Engineer: The target is the epsilon subunit of F0F1 ATP synthase from Brachyspira: MDHVEIPSHDGYVSIHLDHCPYIVRIGYGELKIYNEDNKLINMYVEDGIAEVTNNVIGILVETALYPKDIDAAILKDEINKLSSQMVINPEEARRNNEKIAKLNKQIEISSK

The starting nanobody, numbered sequentially like the target, is: EVQLVESGGGLVQAGGSLRLSCVASGIKVRDYMLAWYRQPPGNERDWVATIYEGLLLYADSVKGRFTVSRDNAKNTLYLQMNSLEPEDTATYYCWDFQNNIWGQGTLVTVSS

This is the structural model for those sequences.
């Protein structure tokens, strides 16, 4: 394994195994794992922490989905339900928009 | 041909511990991205933990209680489960991401 790309709140962070000690908060998006030749895997992750110490990358996340575990048709139906809701409360609207963004990212990853 | 065989499941009291084993053939656990999943009775399969070289990922639900590891000489993946609770009752599977191969599973029952 050469490095990983981790979706933080401020964008992607690239971490190599030799990296000095580091902690990053995981937002949501694509965790990309690269070997010496090619990208080995991508997976969807959200809401967590990555910690690098002593050539170990420890990742703790609320959600991790491999592309094969993502059913795009089901997620599209969920997006349609959320989009059709009449929501007056601004905080609830913000939560729905973030959920839609997360579902769209999962769909994007499922096609890769 | 890749095969994964889980063992170590059984009945355990809440607060107890178990170690699950997944013996691999046809691949080397050192070189492959391997995961533990679990399927509670009547529910969908949930991701638990992933290991690939120096990369360790855990679901929030098992934080600090479960540890994934491997013994390359025995070509075996382990899941050490501590502080077990009734909600940990499930059939546990090991999975090879790269070949999309599942083991047959091992049943863990945690009694209250």

Analyst: All structures here are modelled, and each verdict on binding is predicted from the modelled interface, not measured.

Engineer: What do the binder substitutions F97Q and N100D do?

Analyst: In CDR3, F97 rests against target I41 and Y66, while N100 only grazes target K68. The pair is predicted to be beneficial, and this mutant becomes the template, the design that the next substitutions build on and are compared with. Q97 keeps the Y66 contact, and D100 still only grazes K68. An acid near that lysine may help, but neither substitution is isolated.

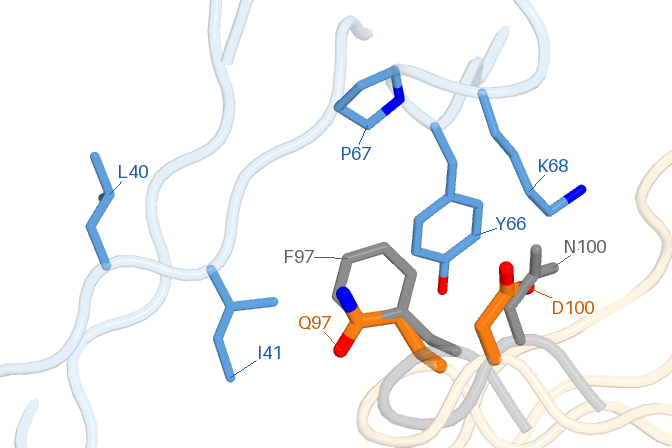
F97Q and N100D near target I41, Y66 and K68, with old side chains gray, new ones orange and target residues blue. In every panel, a dashed line is a polar contact in that particular model; the discussion ignores those that don't recur across predictions.

Engineer: What about Y52K, G54W and L55F in CDR2?

Analyst: Y52 touches target M1 and I33, G54 pairs its backbone with target I57, and L55 nestles among target M1, I33, I57 and I59. The mutant scores far below the template. W54 gains contacts, including target D2, H3 and V4, but K52 has no stable partner, and binder E53 and F55 both lose target M1. Those losses may outweigh the added surface.

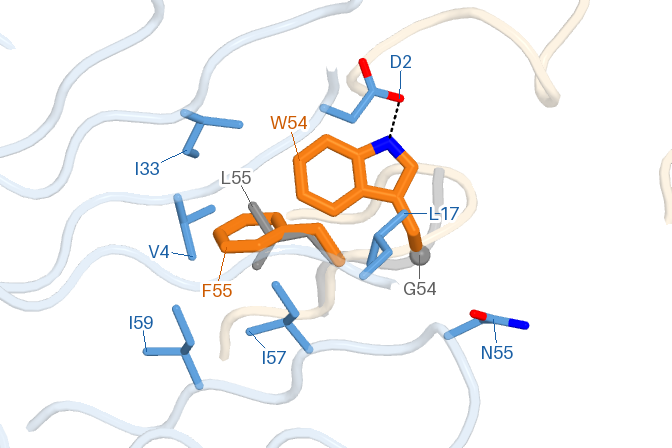
G54W and L55F near target D2, V4, L17, I33 and I57.

Engineer: And M33N, Y52F and E53K together?

Analyst: M33, in CDR1, contacts target I33, I41 and Y66. Y52 touches target M1 and I33, and E53 hydrogen-bonds to the M1 backbone. The combination is predicted to be deleterious and is dropped. N33 hydrogen-bonds to target Y66, F52 trades M1 for target L40 and I41, and K53 loses the backbone bond. A looser hold on the target's N-terminus may be responsible.

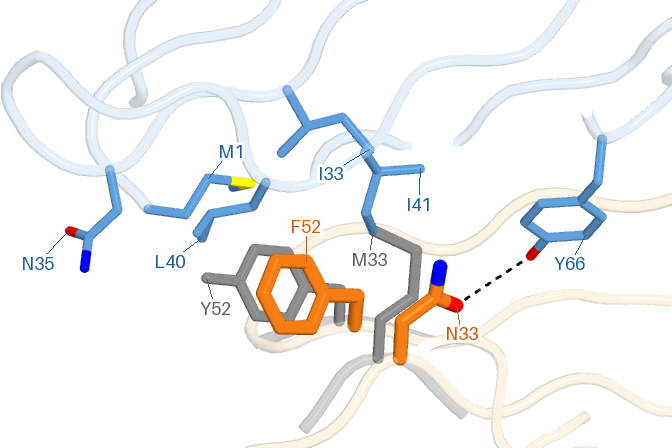
Y52F and M33N near target M1, I33, L40, I41 and Y66.

Engineer: How do A35V, L57I and Y58R fare?

Analyst: A35, in CDR1, hardly reaches target Y66. In CDR2, L57 lies against target M43 and I59, and Y58 makes backbone hydrogen bonds with target I59 and V61. This mutant scores above the template and replaces it. Binder I57 and R58 preserve those contacts, and V35 now meets Y66, although binder Y37 loses that ring. Valine may fill space that alanine leaves empty, but its share of the gain is unknown.

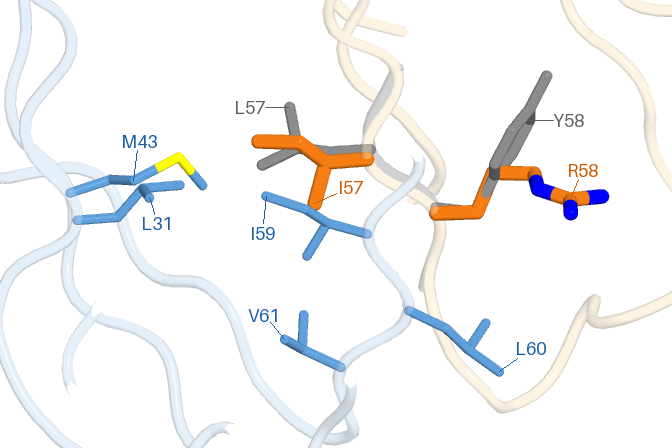
L57I and Y58R near target M43, I59 and V61.

Engineer: What does Y52F do alone?

Analyst: Y52 sits against target M1 and I33. Removing its hydroxyl is predicted to be deleterious, so tyrosine stays. F52 keeps both partners, and binder Y37 regains target Y66, so the contacts do not explain the drop.

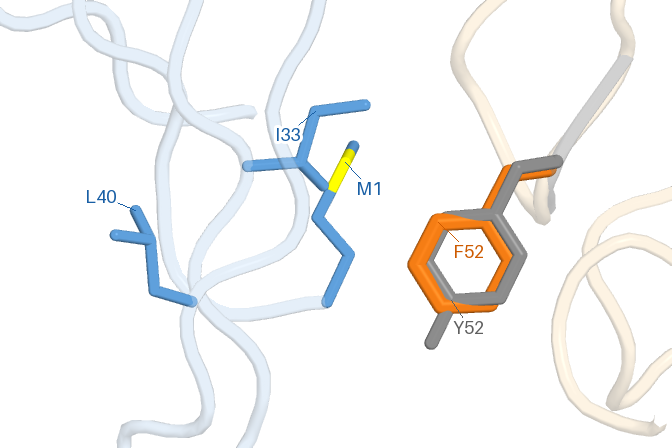
Y52F beside target M1, I33 and L40.

Engineer: What happens with G54V, I57F and R58F?

Analyst: G54 and R58 pair through their backbones with the target strand carrying I57, I59 and V61, while binder I57 touches target M43 and I59. The result scores far below the template. The pairing survives, V54 reaches target M1 and L17, and F57 adds target L31. However, binder Y52, L55 and W95 lose target M1, I59 and K68, respectively. The added bulk may shift other residues out of place.

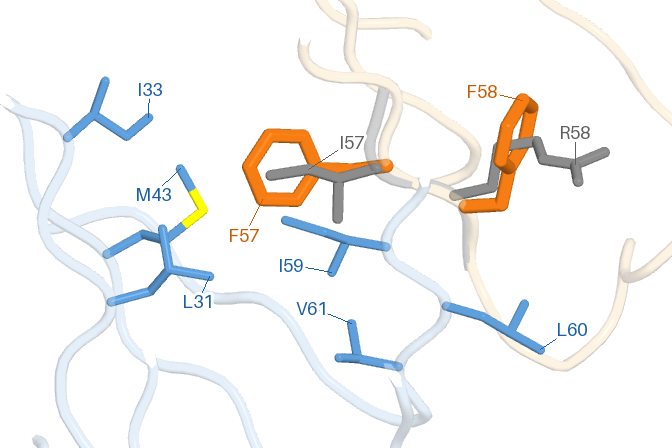
I57F and R58F near target L31, M43, I59 and V61.

Engineer: And L55M with I57Y?

Analyst: L55 occupies the hydrophobic patch of target M1, I33, I57 and I59, and binder I57 adjoins it at target M43 and I59. The pair is predicted to be strongly deleterious. The mutant cannot be placed reliably on the target, so its contacts are unknown. A flexible methionine or a bulky tyrosine may fit this surface poorly.

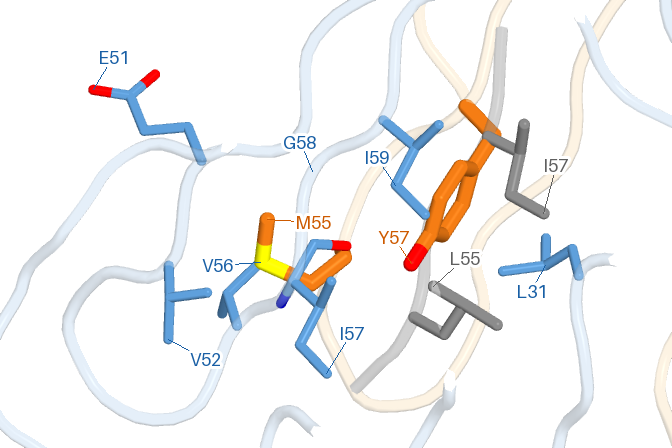
L55M and I57Y overlaid on the template's pose, near target L31, I57 and I59.

Engineer: What about E53K by itself?

Analyst: E53 leans on target M1 and hydrogen-bonds to its backbone. With lysine there, the design scores far below the template. K53 still touches M1 and even forms a salt bridge with target E36, but the hydrogen bond is gone. Glutamate can accept a bond from a backbone nitrogen and lysine's side chain cannot, which seems to matter more than the new charge pair.

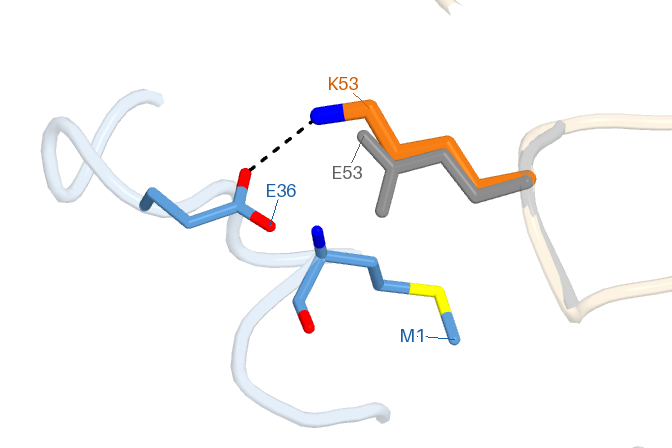
E53K beside target M1 and E36.

Engineer: And M33N by itself?

Analyst: In the current template, M33 touches target I41 and Y66. The substitution is predicted to be beneficial and is carried forward. N33 keeps only I41, but binder Y52 gains target N35 and I41, and binder L55 gains target V4. The shorter side chain may let CDR2 settle closer, a benefit apparently masked earlier by Y52F and E53K.

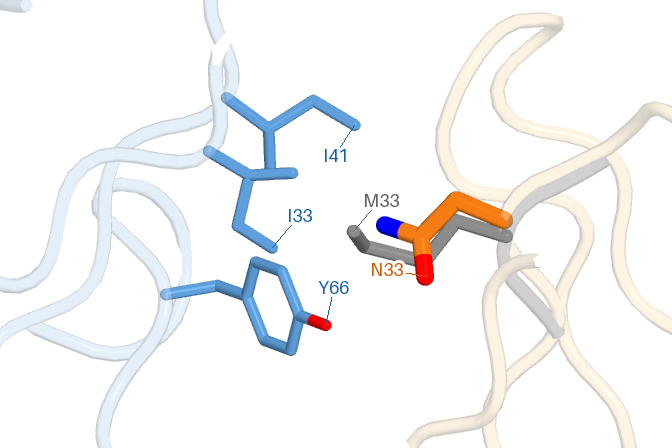
M33N beside target I33, I41 and Y66.

Engineer: How does E53K fare with R58Y?

Analyst: E53 bonds to the backbone of target M1, though it lies near the similarly charged target E36. R58 pairs with the backbone of target I59 and V61. This mutant scores far below the template. Y58 preserves the pairing, while K53 again loses the M1 hydrogen bond, the likelier cause given its effect alone.

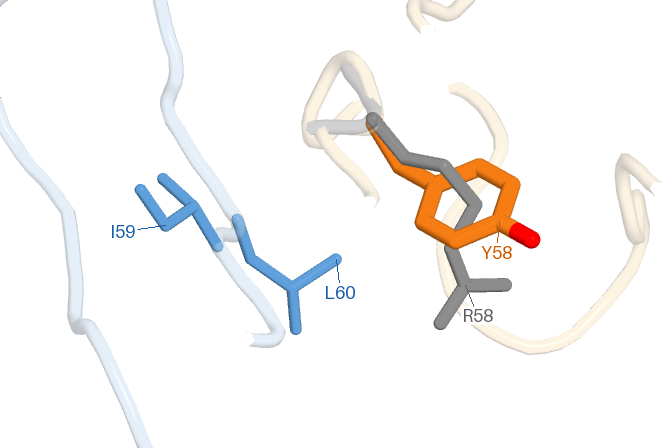
R58Y beside target I59 and L60.

Engineer: What does Y52F do now that the template has N33?

Analyst: Here Y52 contacts target I33, N35 and I41. The substitution is again predicted to be deleterious. F52 keeps I33 and N35 but exchanges I41 for target M1. The hydroxyl may suit this partly polar spot, although no hydrogen bond to the target accounts for the preference.

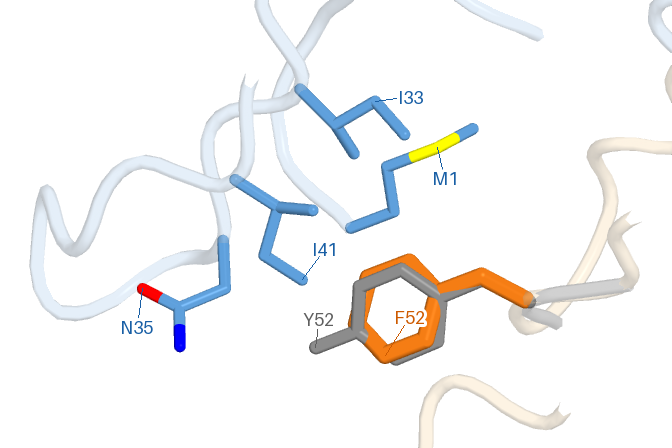
Y52F among target M1, I33, N35 and I41.

Engineer: What about N33S and L55W?

Analyst: N33 touches target I41, and L55 fits among target M1, V4, I33, I57 and I59. Together the substitutions score far below the template. S33 retains I41. W55 spreads toward target D2, H3, I15 and L17 but gives up M1 and I59, and binder E53 loses M1 too. The large ring probably disturbs the arrangement around the target's N-terminus.

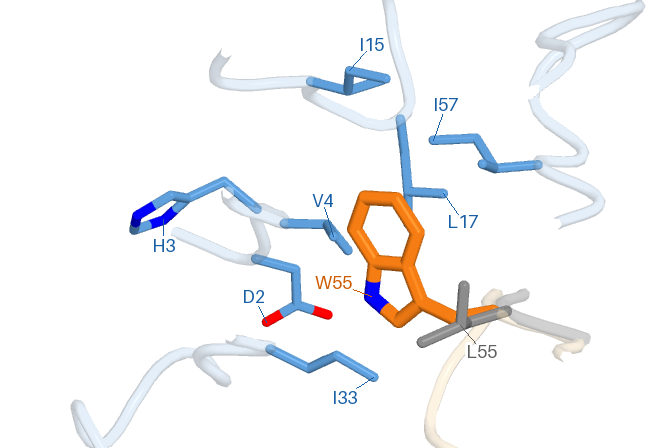
L55W near target D2, H3, V4, I15 and L17.

Engineer: And L55S with W95F?

Analyst: L55 covers that same hydrophobic patch, while W95, in CDR3, lies against target Y66 and K68. This mutant is predicted to be strongly deleterious, and no dependable binding geometry emerges. Both substitutions remove nonpolar surface, so either could contribute.

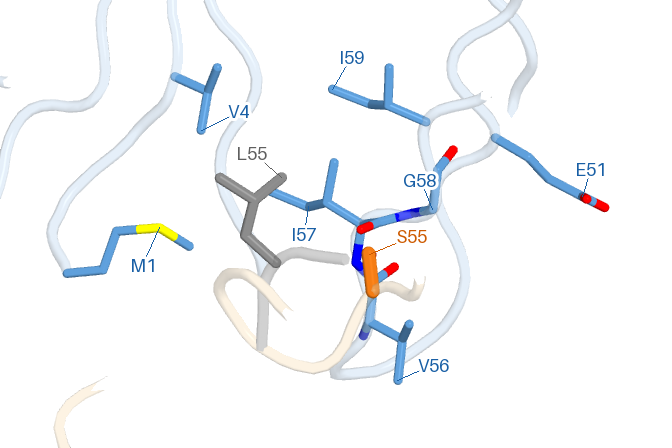
L55S overlaid on the template's pose, near target M1, V4, I57 and I59.

Engineer: What comes of Y52E, E53Y and G54L?

Analyst: Y52 contacts target I33, N35 and I41, E53 bonds to target M1, and G54 pairs with target I57. The mutant scores far below the template, with a placement too uncertain to read contacts from. Plausibly, it suffers from putting a charge beside two isoleucines and removing the carboxylate that holds M1.

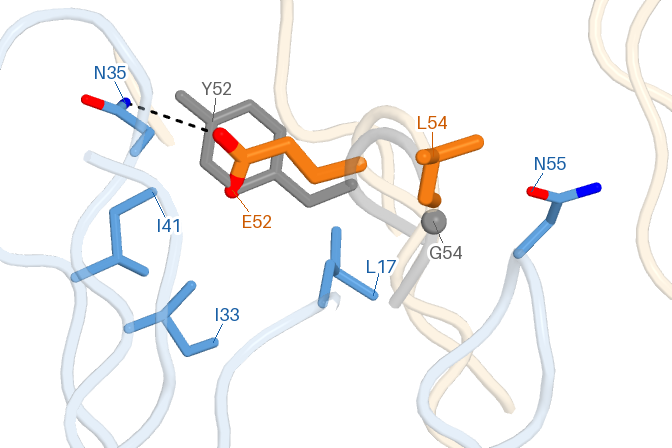
G54L and Y52E near target L17, I33, N35 and I41.

Engineer: How about G54N, R58L and A59L?

Analyst: G54 and R58 make only backbone bonds, to target I57, I59 and V61, and A59 just brushes target L60 and V61. The set is predicted to be beneficial and becomes the template. With the pairing intact, N54 touches target L17 and hydrogen-bonds to the backbone of target N55, while L58 meets target L60. Binder L59 stays marginal. The new hydrogen bond and the leucine contact may both help, though their effects are not separated.

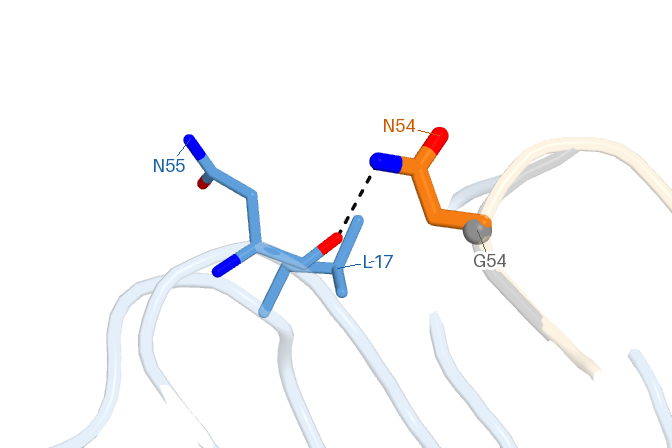
G54N beside target L17 and N55.

Engineer: And L55A, I57Y and L59H?

Analyst: L55 contacts target M1, V4, I33, I57 and I59. Binder I57 rests on target L31 and I59, and L59 skims target V61 and E62. The mutant scores far below the template and has no trustworthy placement. Alanine may leave the patch unfilled, and tyrosine may crowd its neighbors.

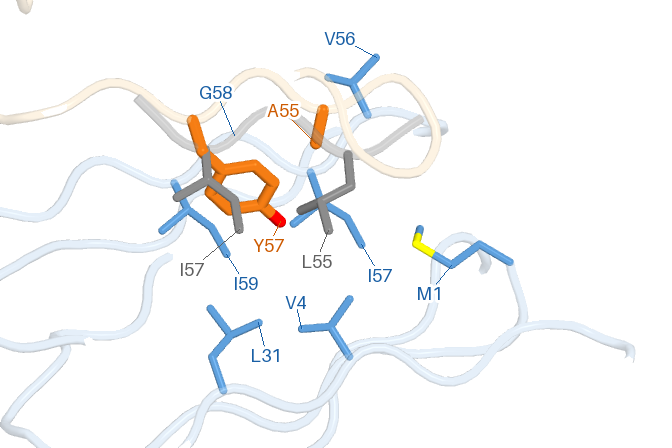
L55A and I57Y overlaid on the template's pose, near target M1, V4, L31, I57 and I59.

Engineer: Which design is best overall?

Analyst: The one carrying M33N, A35V, G54N, L57I, Y58L, A59L, F97Q and N100D. It scores far above the start, with a confidently predicted interface: EVQLVESGGGLVQAGGSLRLSCVASGIKVRDYNLVWYRQPPGNERDWVATIYENLLILLDSVKGRFTVSRDNAKNTLYLQMNSLEPEDTATYYCWDQQNDIWGQGTLVTVSS

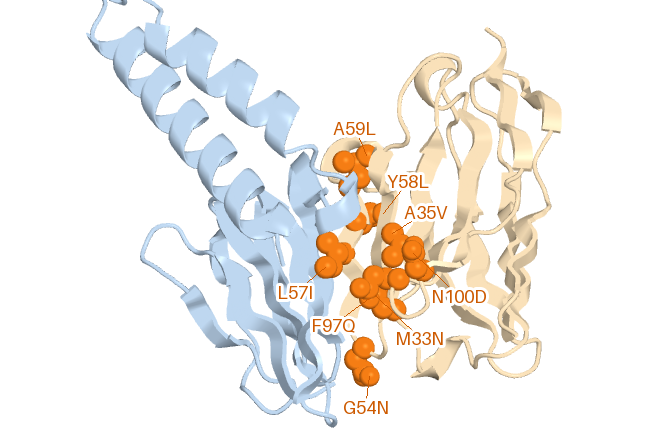
The final complex, with the target pale blue, the binder pale orange and side chains that differ from the start as orange spheres.

Engineer: So what does this target want from a binder?

Analyst: The predictions favor a CDR2 whose backbone pairs with the target strand from I57 to V61, with leucine at binder position 55 and a branched aliphatic residue at 57 covering the adjacent hydrophobic surface. Single substitutions support tyrosine over phenylalanine at 52, glutamate at 53 to hold target M1, and asparagine over methionine at 33. Binder V35, W47, T50, W95 and Q97 surround target Y66 to form a second patch. Binder V35, N54, I57, L58, L59, Q97 and D100 are favored only as parts of combinations.

The predictions disfavor lysine at binder position 53, even when it gains a salt bridge. They also disfavor replacing L55, aromatic residues at 57 and hydrophobic residues at 54, although those changes always come with other substitutions.